The starting design was a 121-residue nanobody directed at the YgjP-like metallopeptidase domain-containing protein of Actinobacteria bacterium BACL2 MAG-121220-bin52. All structures and effects on binding described here were computational predictions, and none was measured.

Target sequence: MGEEDLYKRSLELLAKYLPECPVKPASVTWRTMSERWGSCTTVERSIRISERLNGAPGYVLDYLLVHELIHLMIADHGPAFEALLARFELGKEASAYLEGYEAGVRAGN

Starting binder: EVQLVESGGGLVQAGGSLRLSCAASGRTISNYAMGWFRQAPGKERTFVARITARLGITYYADSVKGRFTISRDNAKNTVYLQMNSLKPEDTAIYYCAASGTISIGDGFDYWGQGTQVTVSS

In silico complex, binder last:
Amino acid sequence: MGEEDLYKRSLELLAKYLPECPVKPASVTWRTMSERWGSCTTVERSIRISERLNGAPGYVLDYLLVHELIHLMIADHGPAFEALLARFELGKEASAYLEGYEAGVRAGN
Amino acid sequence: EVQLVESGGGLVQAGGSLRLSCAASGRTISNYAMGWFRQAPGKERTFVARITARLGITYYADSVKGRFTISRDNAKNTVYLQMNSLKPEDTAIYYCAASGTISIGDGFDYWGQGTQVTVSS
Repeated sequence: MGEEDLYKRSLELLAKYLPECPVKPASVTWRTMSERWGSCTTVERSIRISERLNGAPGYVLDYLLVHELIHLMIADHGPAFEALLARFELGKEASAYLEGYEAGVRAGN
Repeated sequence: EVQLVESGGGLVQAGGSLRLSCAASGRTISNYAMGWFRQAPGKERTFVARITARLGITYYADSVKGRFTISRDNAKNTVYLQMNSLKPEDTAIYYCAASGTISIGDGFDYWGQGTQVTVSS
């Protein structure tokens, strides 16, 4: 999946889950990162997603995109953030996938 | 907001055991990764143990592996640290922590006040 398709997907998810968000991301890009699955610079409206998620199940990628899109509105991980993230139906499943991925990487390296 | 309160600390002889409890309030901990950290006098706070939210996968510092066990009871909204075979080197203030996200880079967002553990020889 290229970055143009990643950006289009982020807009679909923004419309579906965060219709009250008054802004769009300025960019959504793939990045090599090992300590995070994604990040957002709220002031710049820039989102970065770990390349490790390219090829992951669609719901996992969607979960991470929704997580970072919320940062367009909310900088920290407080109750308001959690309430918005809970709109995503497969959050528990996505979380479990990521925990299993981390455990597999730690065991293999 | 999540508020964390540790208990169960105290004075114990080397070779003994203690169980620390971390009672959470304000939110359920079922969606949180939970951890224990410790700080000896004059030293930096260091990692002790972590348990993940969904799968309950545990990680331990090498210095406590095999002696300490982290566990959670979501129904009681509580996290535990079972400490066995205690050594004087385990003397520290023990802190409970929670992360409000599953991202590995976000760190721990919420911290308790700490509970003192003193291990005498």

Residues are numbered sequentially along each chain, not by an antibody scheme. In CDR1, binder R27 and Y32 met target E82. CDR2 lay along a target helix, with binder residues 52 to 55 hydrogen bonding to target E99 and binder R50 forming a salt bridge with target E102. CDR3 reached target E35, R36, Y63 and H77. Each round mutated the baseline, meaning the best design so far.

## Round 1: G107N

Binder G107, in CDR3, had no steady contact with the target. The computed result for G107N was tighter binding, and it entered the baseline. The asparagine rested against target E35 and hydrogen bonded to its backbone, while binder I102 gained a backbone hydrogen bond with target W37. These links probably helped seat CDR3 along that target loop.

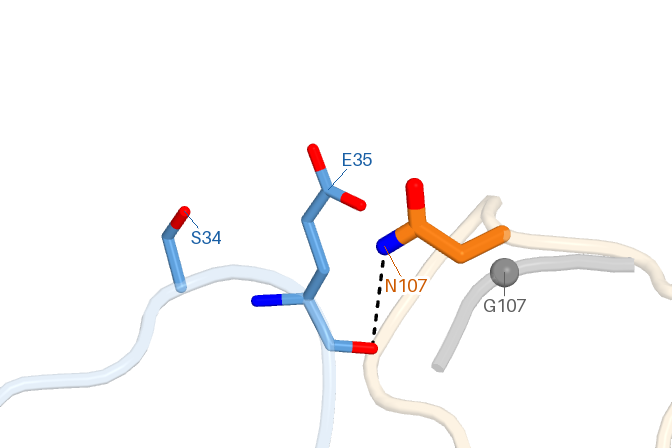
G107N near target S34 and E35, with the old binder laid onto the new pose, the old residue gray, the new one orange and target residues blue. The close-ups each come from a single predicted structure, whose polar contacts are dashed; the text counts only contacts that most of the models share.

## Round 2: S103Y

Binder S103, in CDR3, only grazed target E35, R36 and W37. In a word, the prediction for S103Y was neutral, so the baseline stood. The tyrosine leaned on target R36, but binder T101 lost contact with target Y63, perhaps cancelling the gain.

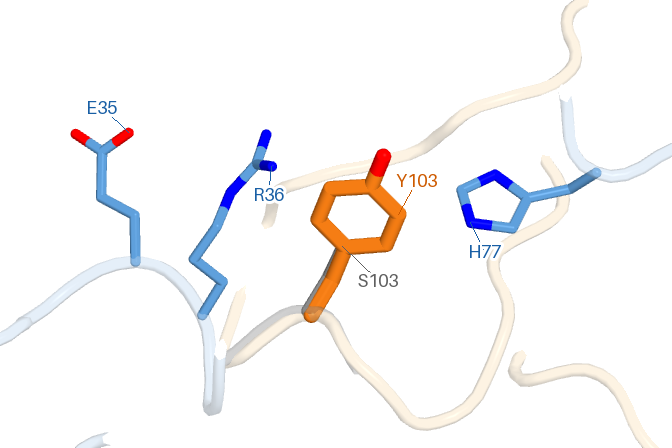
S103Y beside target E35, R36 and H77.

## Round 3: R27W, R54N and Y59H

In CDR1, binder R27 touched target H77 and G78 and paired with E82. In CDR2, R54 lay along target K92, S95, A96 and E99, and Y59 met target A103 and R106. With all three mutations, the complex was predicted to be less stable, and they were dropped.

W27 touched target P79, N54 hydrogen bonded to target S95 and E99, and H59 stayed against target R106. Losing the E82 salt bridge or the hydrogen bond to the A103 backbone may have mattered, but no single mutation could be blamed.

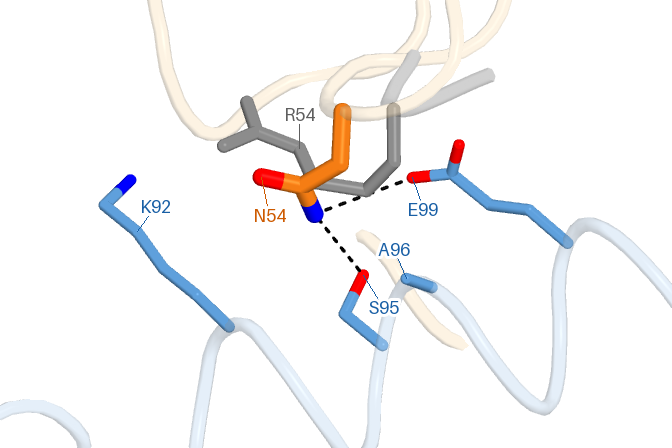
R54N with target K92, S95, A96 and E99.

## Round 4: G100D

Binder G100, in CDR3, made no lasting target contact. When G100D was made, predicted binding went up, and the mutation was kept. The aspartate formed a salt bridge with target R36, which binder I102 now touched too. The charge pairing plausibly outweighed the losses, among them the hydrogen bond from binder N107 to target E35.

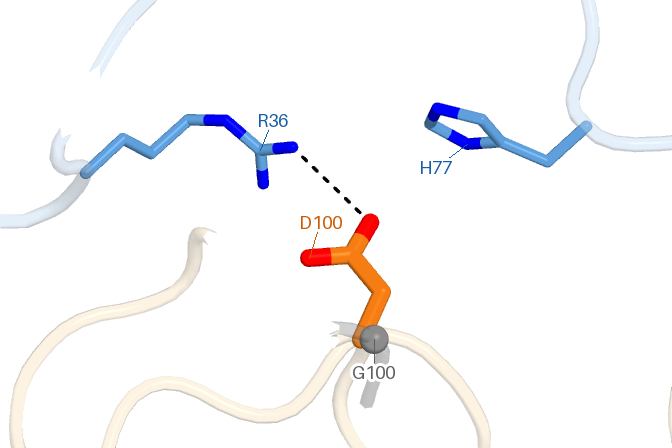
G100D near target R36 and H77.

## Round 5: I102T

Binder I102, in CDR3, sat against target R36, L64 and H67, with its backbone bonded to that of target W37. The modelled outcome of I102T was a loss, so isoleucine stayed. Threonine kept the W37 and H67 contacts and hydrogen bonded to R36, but no longer reached L64. Its hydroxyl may have been costly to bury there.

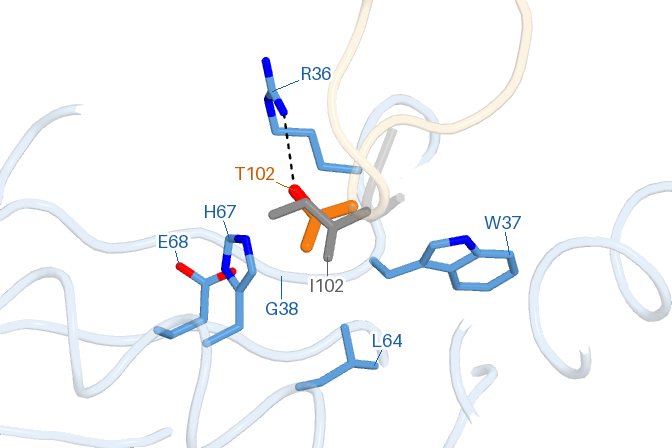
I102T among target R36, W37, L64, H67 and E68.

## Round 6: T101V, S103Y and I104Y

In CDR3, binder T101 hydrogen bonded to target Y63 and touched S95. Binder S103 skimmed target residues 35 to 37, and I104 lay along target residues 34 to 37. Relative to the baseline, the three mutations were predicted to favor complex formation, and all were carried forward.

V101 nestled against target Y63 and S95, and Y103 hydrogen bonded to target R36. Y104 kept a backbone bond to target E35 while extending to target R52 and E102. Binder D100 also gained contacts with target H67 and H77. Broader packing was a likely reason, though the credit belonged to the set, and S103Y alone had been neutral earlier.

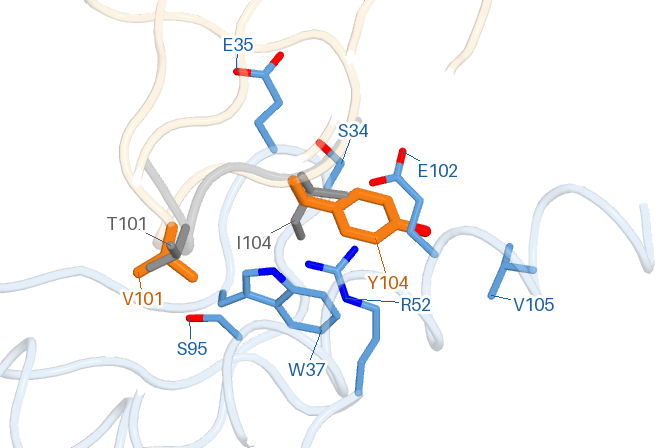
I104Y and T101V with target E35, W37, R52, S95 and E102.

## Round 7: Y59L

Binder Y59, in CDR2, rested on target E102 and R106. Much weaker binding was computed for Y59L, and it was discarded. Leucine only brushed R106, suggesting that the long, flat ring had covered these side chains in a way a shorter, branched one could not.

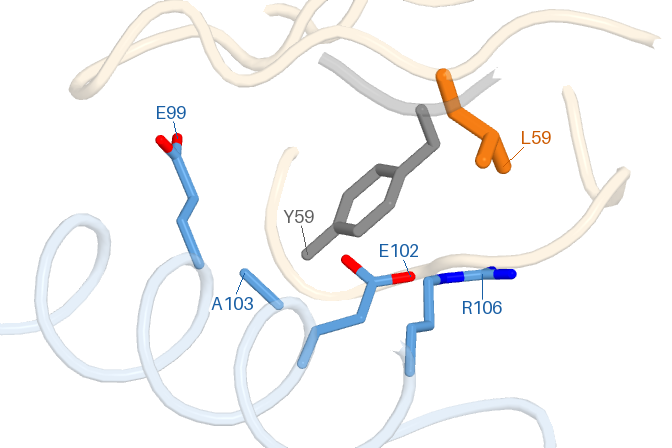
Y59L facing target E99, E102, A103 and R106.

## Round 8: L55E

Binder L55, in CDR2, touched target A96 and hydrogen bonded through its backbone to target E99. Put briefly, the prediction for L55E was far worse, and leucine was retained. The binder could not be placed reliably, so there were no new contacts to read. A carboxylate beside target E99 would probably have been repelled.

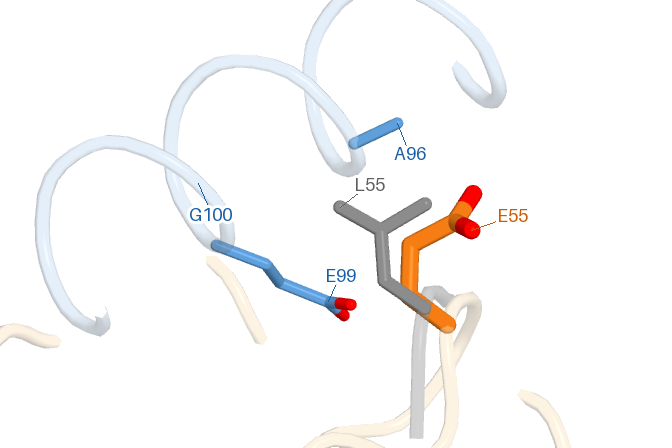
L55E near target A96, E99 and G100.

## Round 9: A33P and R54V

Binder A33, in CDR1, had no steady target partner. R54, in CDR2, lay along target K92, S95, A96 and E99, with its positive charge near that of K92. Once the binder acquired both mutations, the complex was predicted to be more stable, and this became the baseline.

V54 touched target K92 and A96 and kept the backbone bond to E99, while P33 made no steady contact. In CDR1, T28 gained a backbone bond to target E82 as R27 lost its salt bridge. Valine may have relieved repulsion and proline may have stiffened the loop, but their effects were not separated.

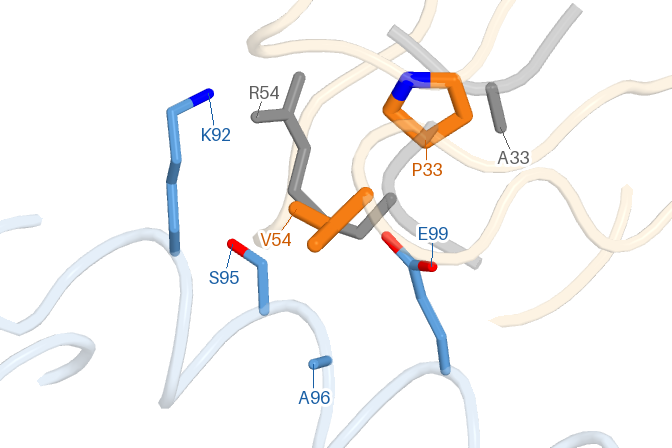
R54V and A33P with target K92, S95, A96 and E99.

## Round 10: R50E

Binder R50, in CDR2, paired with target E102 while sitting near the like-charged target R106. With R50E, predicted binding went sharply down, and the baseline held. The glutamate formed a salt bridge with R106 instead, and binder D100 lost its hold on target H67. Exchanging one bridge for another did not readily explain so large a drop, though an acid near target E102 may have been unfavorable.

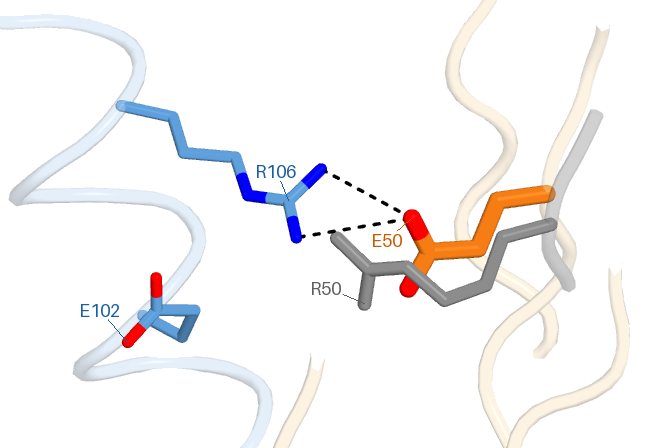
R50E with target E102 and R106.

## Round 11: I102D

Binder I102 now fitted against target W37, G38, H67 and E68, still bonded to the W37 backbone. The predicted outcome of I102D was a large loss, and it was rejected. The aspartate left that site and hydrogen bonded to target S95, close to the negative target E99. The original site, bordered by E68, probably could not accommodate another acid.

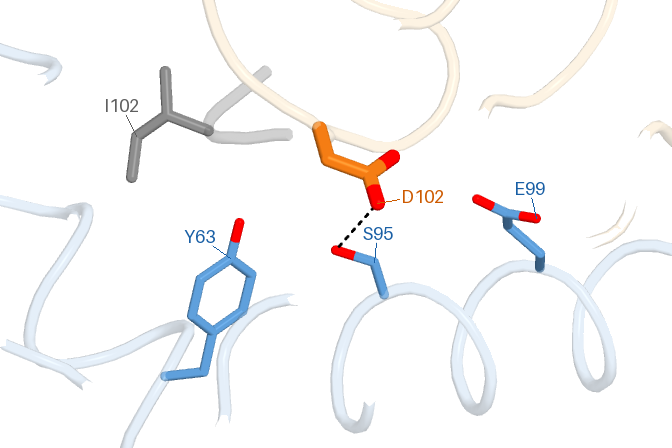
I102D near target Y63, S95 and E99, with the old binder laid onto the new pose.

## Round 12: Y32R and I102D

Binder Y32, in CDR1, hydrogen bonded to target E82, and binder I102 occupied its site by target W37 and H67. Against the baseline, the pair was predicted to strongly disfavor complex formation, and neither was kept. The binder shifted, with R32 forming a salt bridge to target E82 and D102 hardly reaching that same residue. Since I102D alone had done similar harm, this revealed little about Y32R except that it offered no rescue.

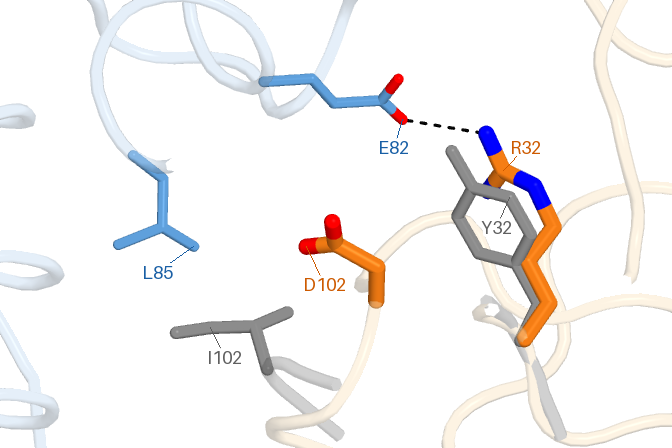
I102D and Y32R near target E82 and L85, with the old binder laid onto the new pose.

## Round 13: Y104F

Binder Y104, in CDR3, contacted target E35, W37 and E102. Computed binding for Y104F was essentially unaltered, so tyrosine remained. Phenylalanine kept those contacts, including the backbone bond to E35, and added target R52 and V105. The hydroxyl appeared dispensable.

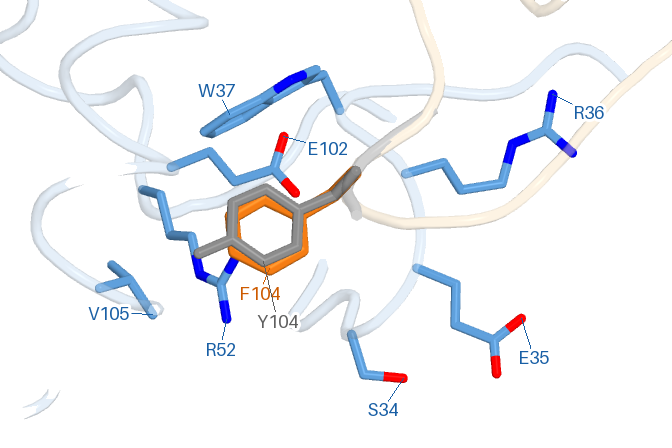
Y104F among target E35, W37, R52, E102 and V105.

## Round 14: T28A and L55G

Binder T28, in CDR1, held target E82 through both side chain and backbone, while L55, in CDR2, covered target A96 and E99. In short, the prediction for the pair was far worse, and both were dropped. No trustworthy pose emerged. Alanine removed a hydroxyl, and glycine removed nonpolar surface and added flexibility, so either could have contributed.

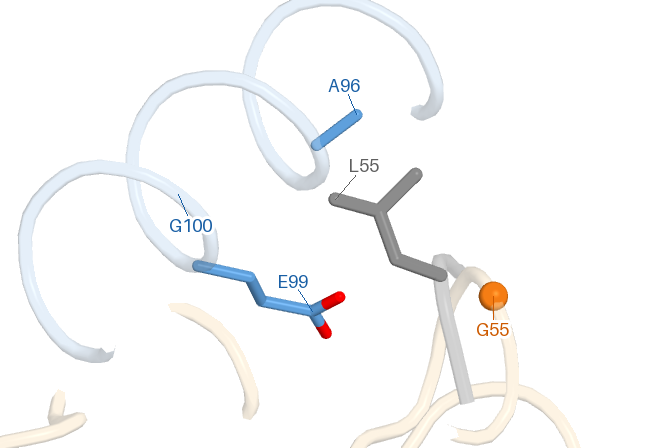
L55G near target A96, E99 and G100.

## Round 15: T28D and D100H

Binder T28 was bonded to target E82, and binder D100 hydrogen bonded to target H67 and touched H77. With both mutations, the modelled complex was less stable, and the baseline was unchanged. D28 had no steady contact, and H100 retained only target H77. Repulsion from E82 and loss of the H67 bond were both plausible causes.

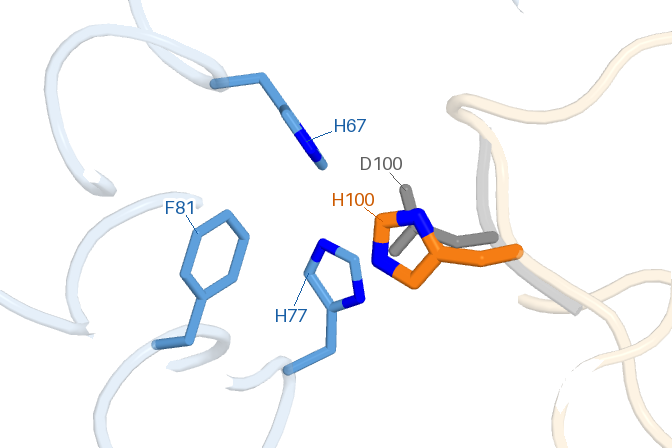
D100H with target H67, H77 and F81.

## Round 16: D100F

Binder D100, in CDR3, sat against target H67 and H77. When D100F was made, predicted binding fell steeply, so aspartate stayed. Phenylalanine made only glancing contact with target H77 and E82, and binder V101 lost target Y63. The ring could not replace the hydrogen bond to H67 and was probably too bulky for this polar spot.

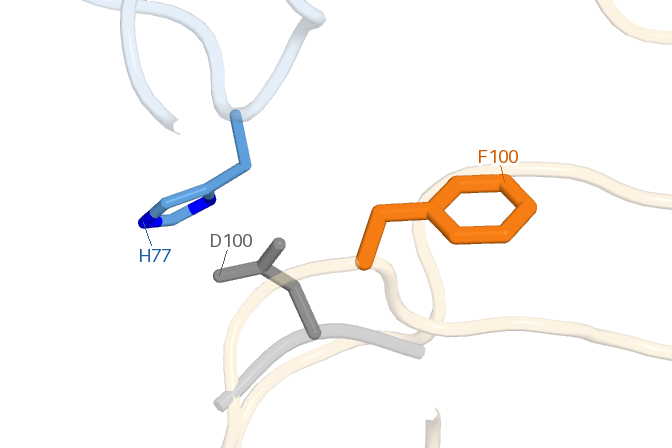
D100F near target H77, with the old binder laid onto the new pose.

## Round 17: I102A

Binder I102 lay against target W37, G38, H67 and E68. The predicted outcome of I102A was no real change, and isoleucine was left in place. Alanine preserved the backbone bond to W37 and the contact with H67. Taken with threonine and aspartate, this suggested that nonpolar character mattered more than size.

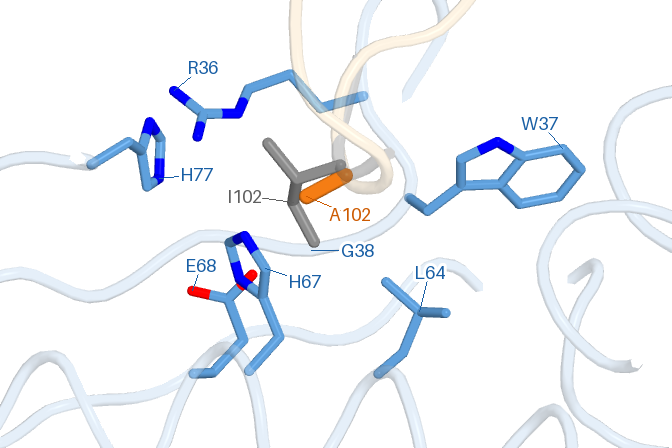
I102A among target W37, G38, L64, H67 and E68.

## The resulting design

The best design was the baseline set in round 9, carrying A33P, R54V, G100D, T101V, S103Y, I104Y and G107N. It was predicted to bind far better than the start, with a confidently modelled interface.

Final binder: EVQLVESGGGLVQAGGSLRLSCAASGRTISNYPMGWFRQAPGKERTFVARITAVLGITYYADSVKGRFTISRDNAKNTVYLQMNSLKPEDTAIYYCAASDVIYYGDNFDYWGQGTQVTVSS

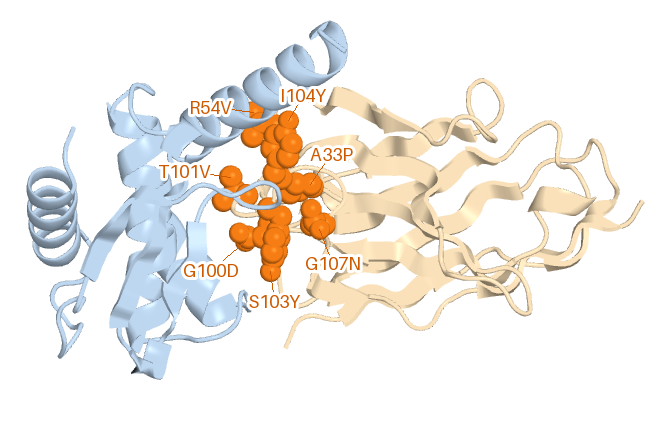
The whole final complex, with the target pale blue, the binder pale orange and side chains that differ from the start as orange spheres.

## What the predictions favored

Along the target helix, the predictions favored a CDR2 that hydrogen bonded to target E99, supported by leucine at binder position 55, arginine at 50 facing target E102, and tyrosine at 59 over target E102 and R106. Valine at 54 was favored together with proline at 33. In CDR1, T28 and Y32 supplied hydrogen bonds to target E82.

In CDR3, they favored backbone pairing with target E35 and W37, aspartate at binder position 100 beside target H67 and H77, and a nonpolar residue at 102, where alanine sufficed. Valine at 101 and tyrosines at 103 and 104 were favored as a group, with phenylalanine serving equally at 104.

The clearest things to avoid, by these predictions, were acids at binder positions 50, 55 and 102, a polar threonine at 102, a bulky ring at 100, and leucine in place of the ring at 59.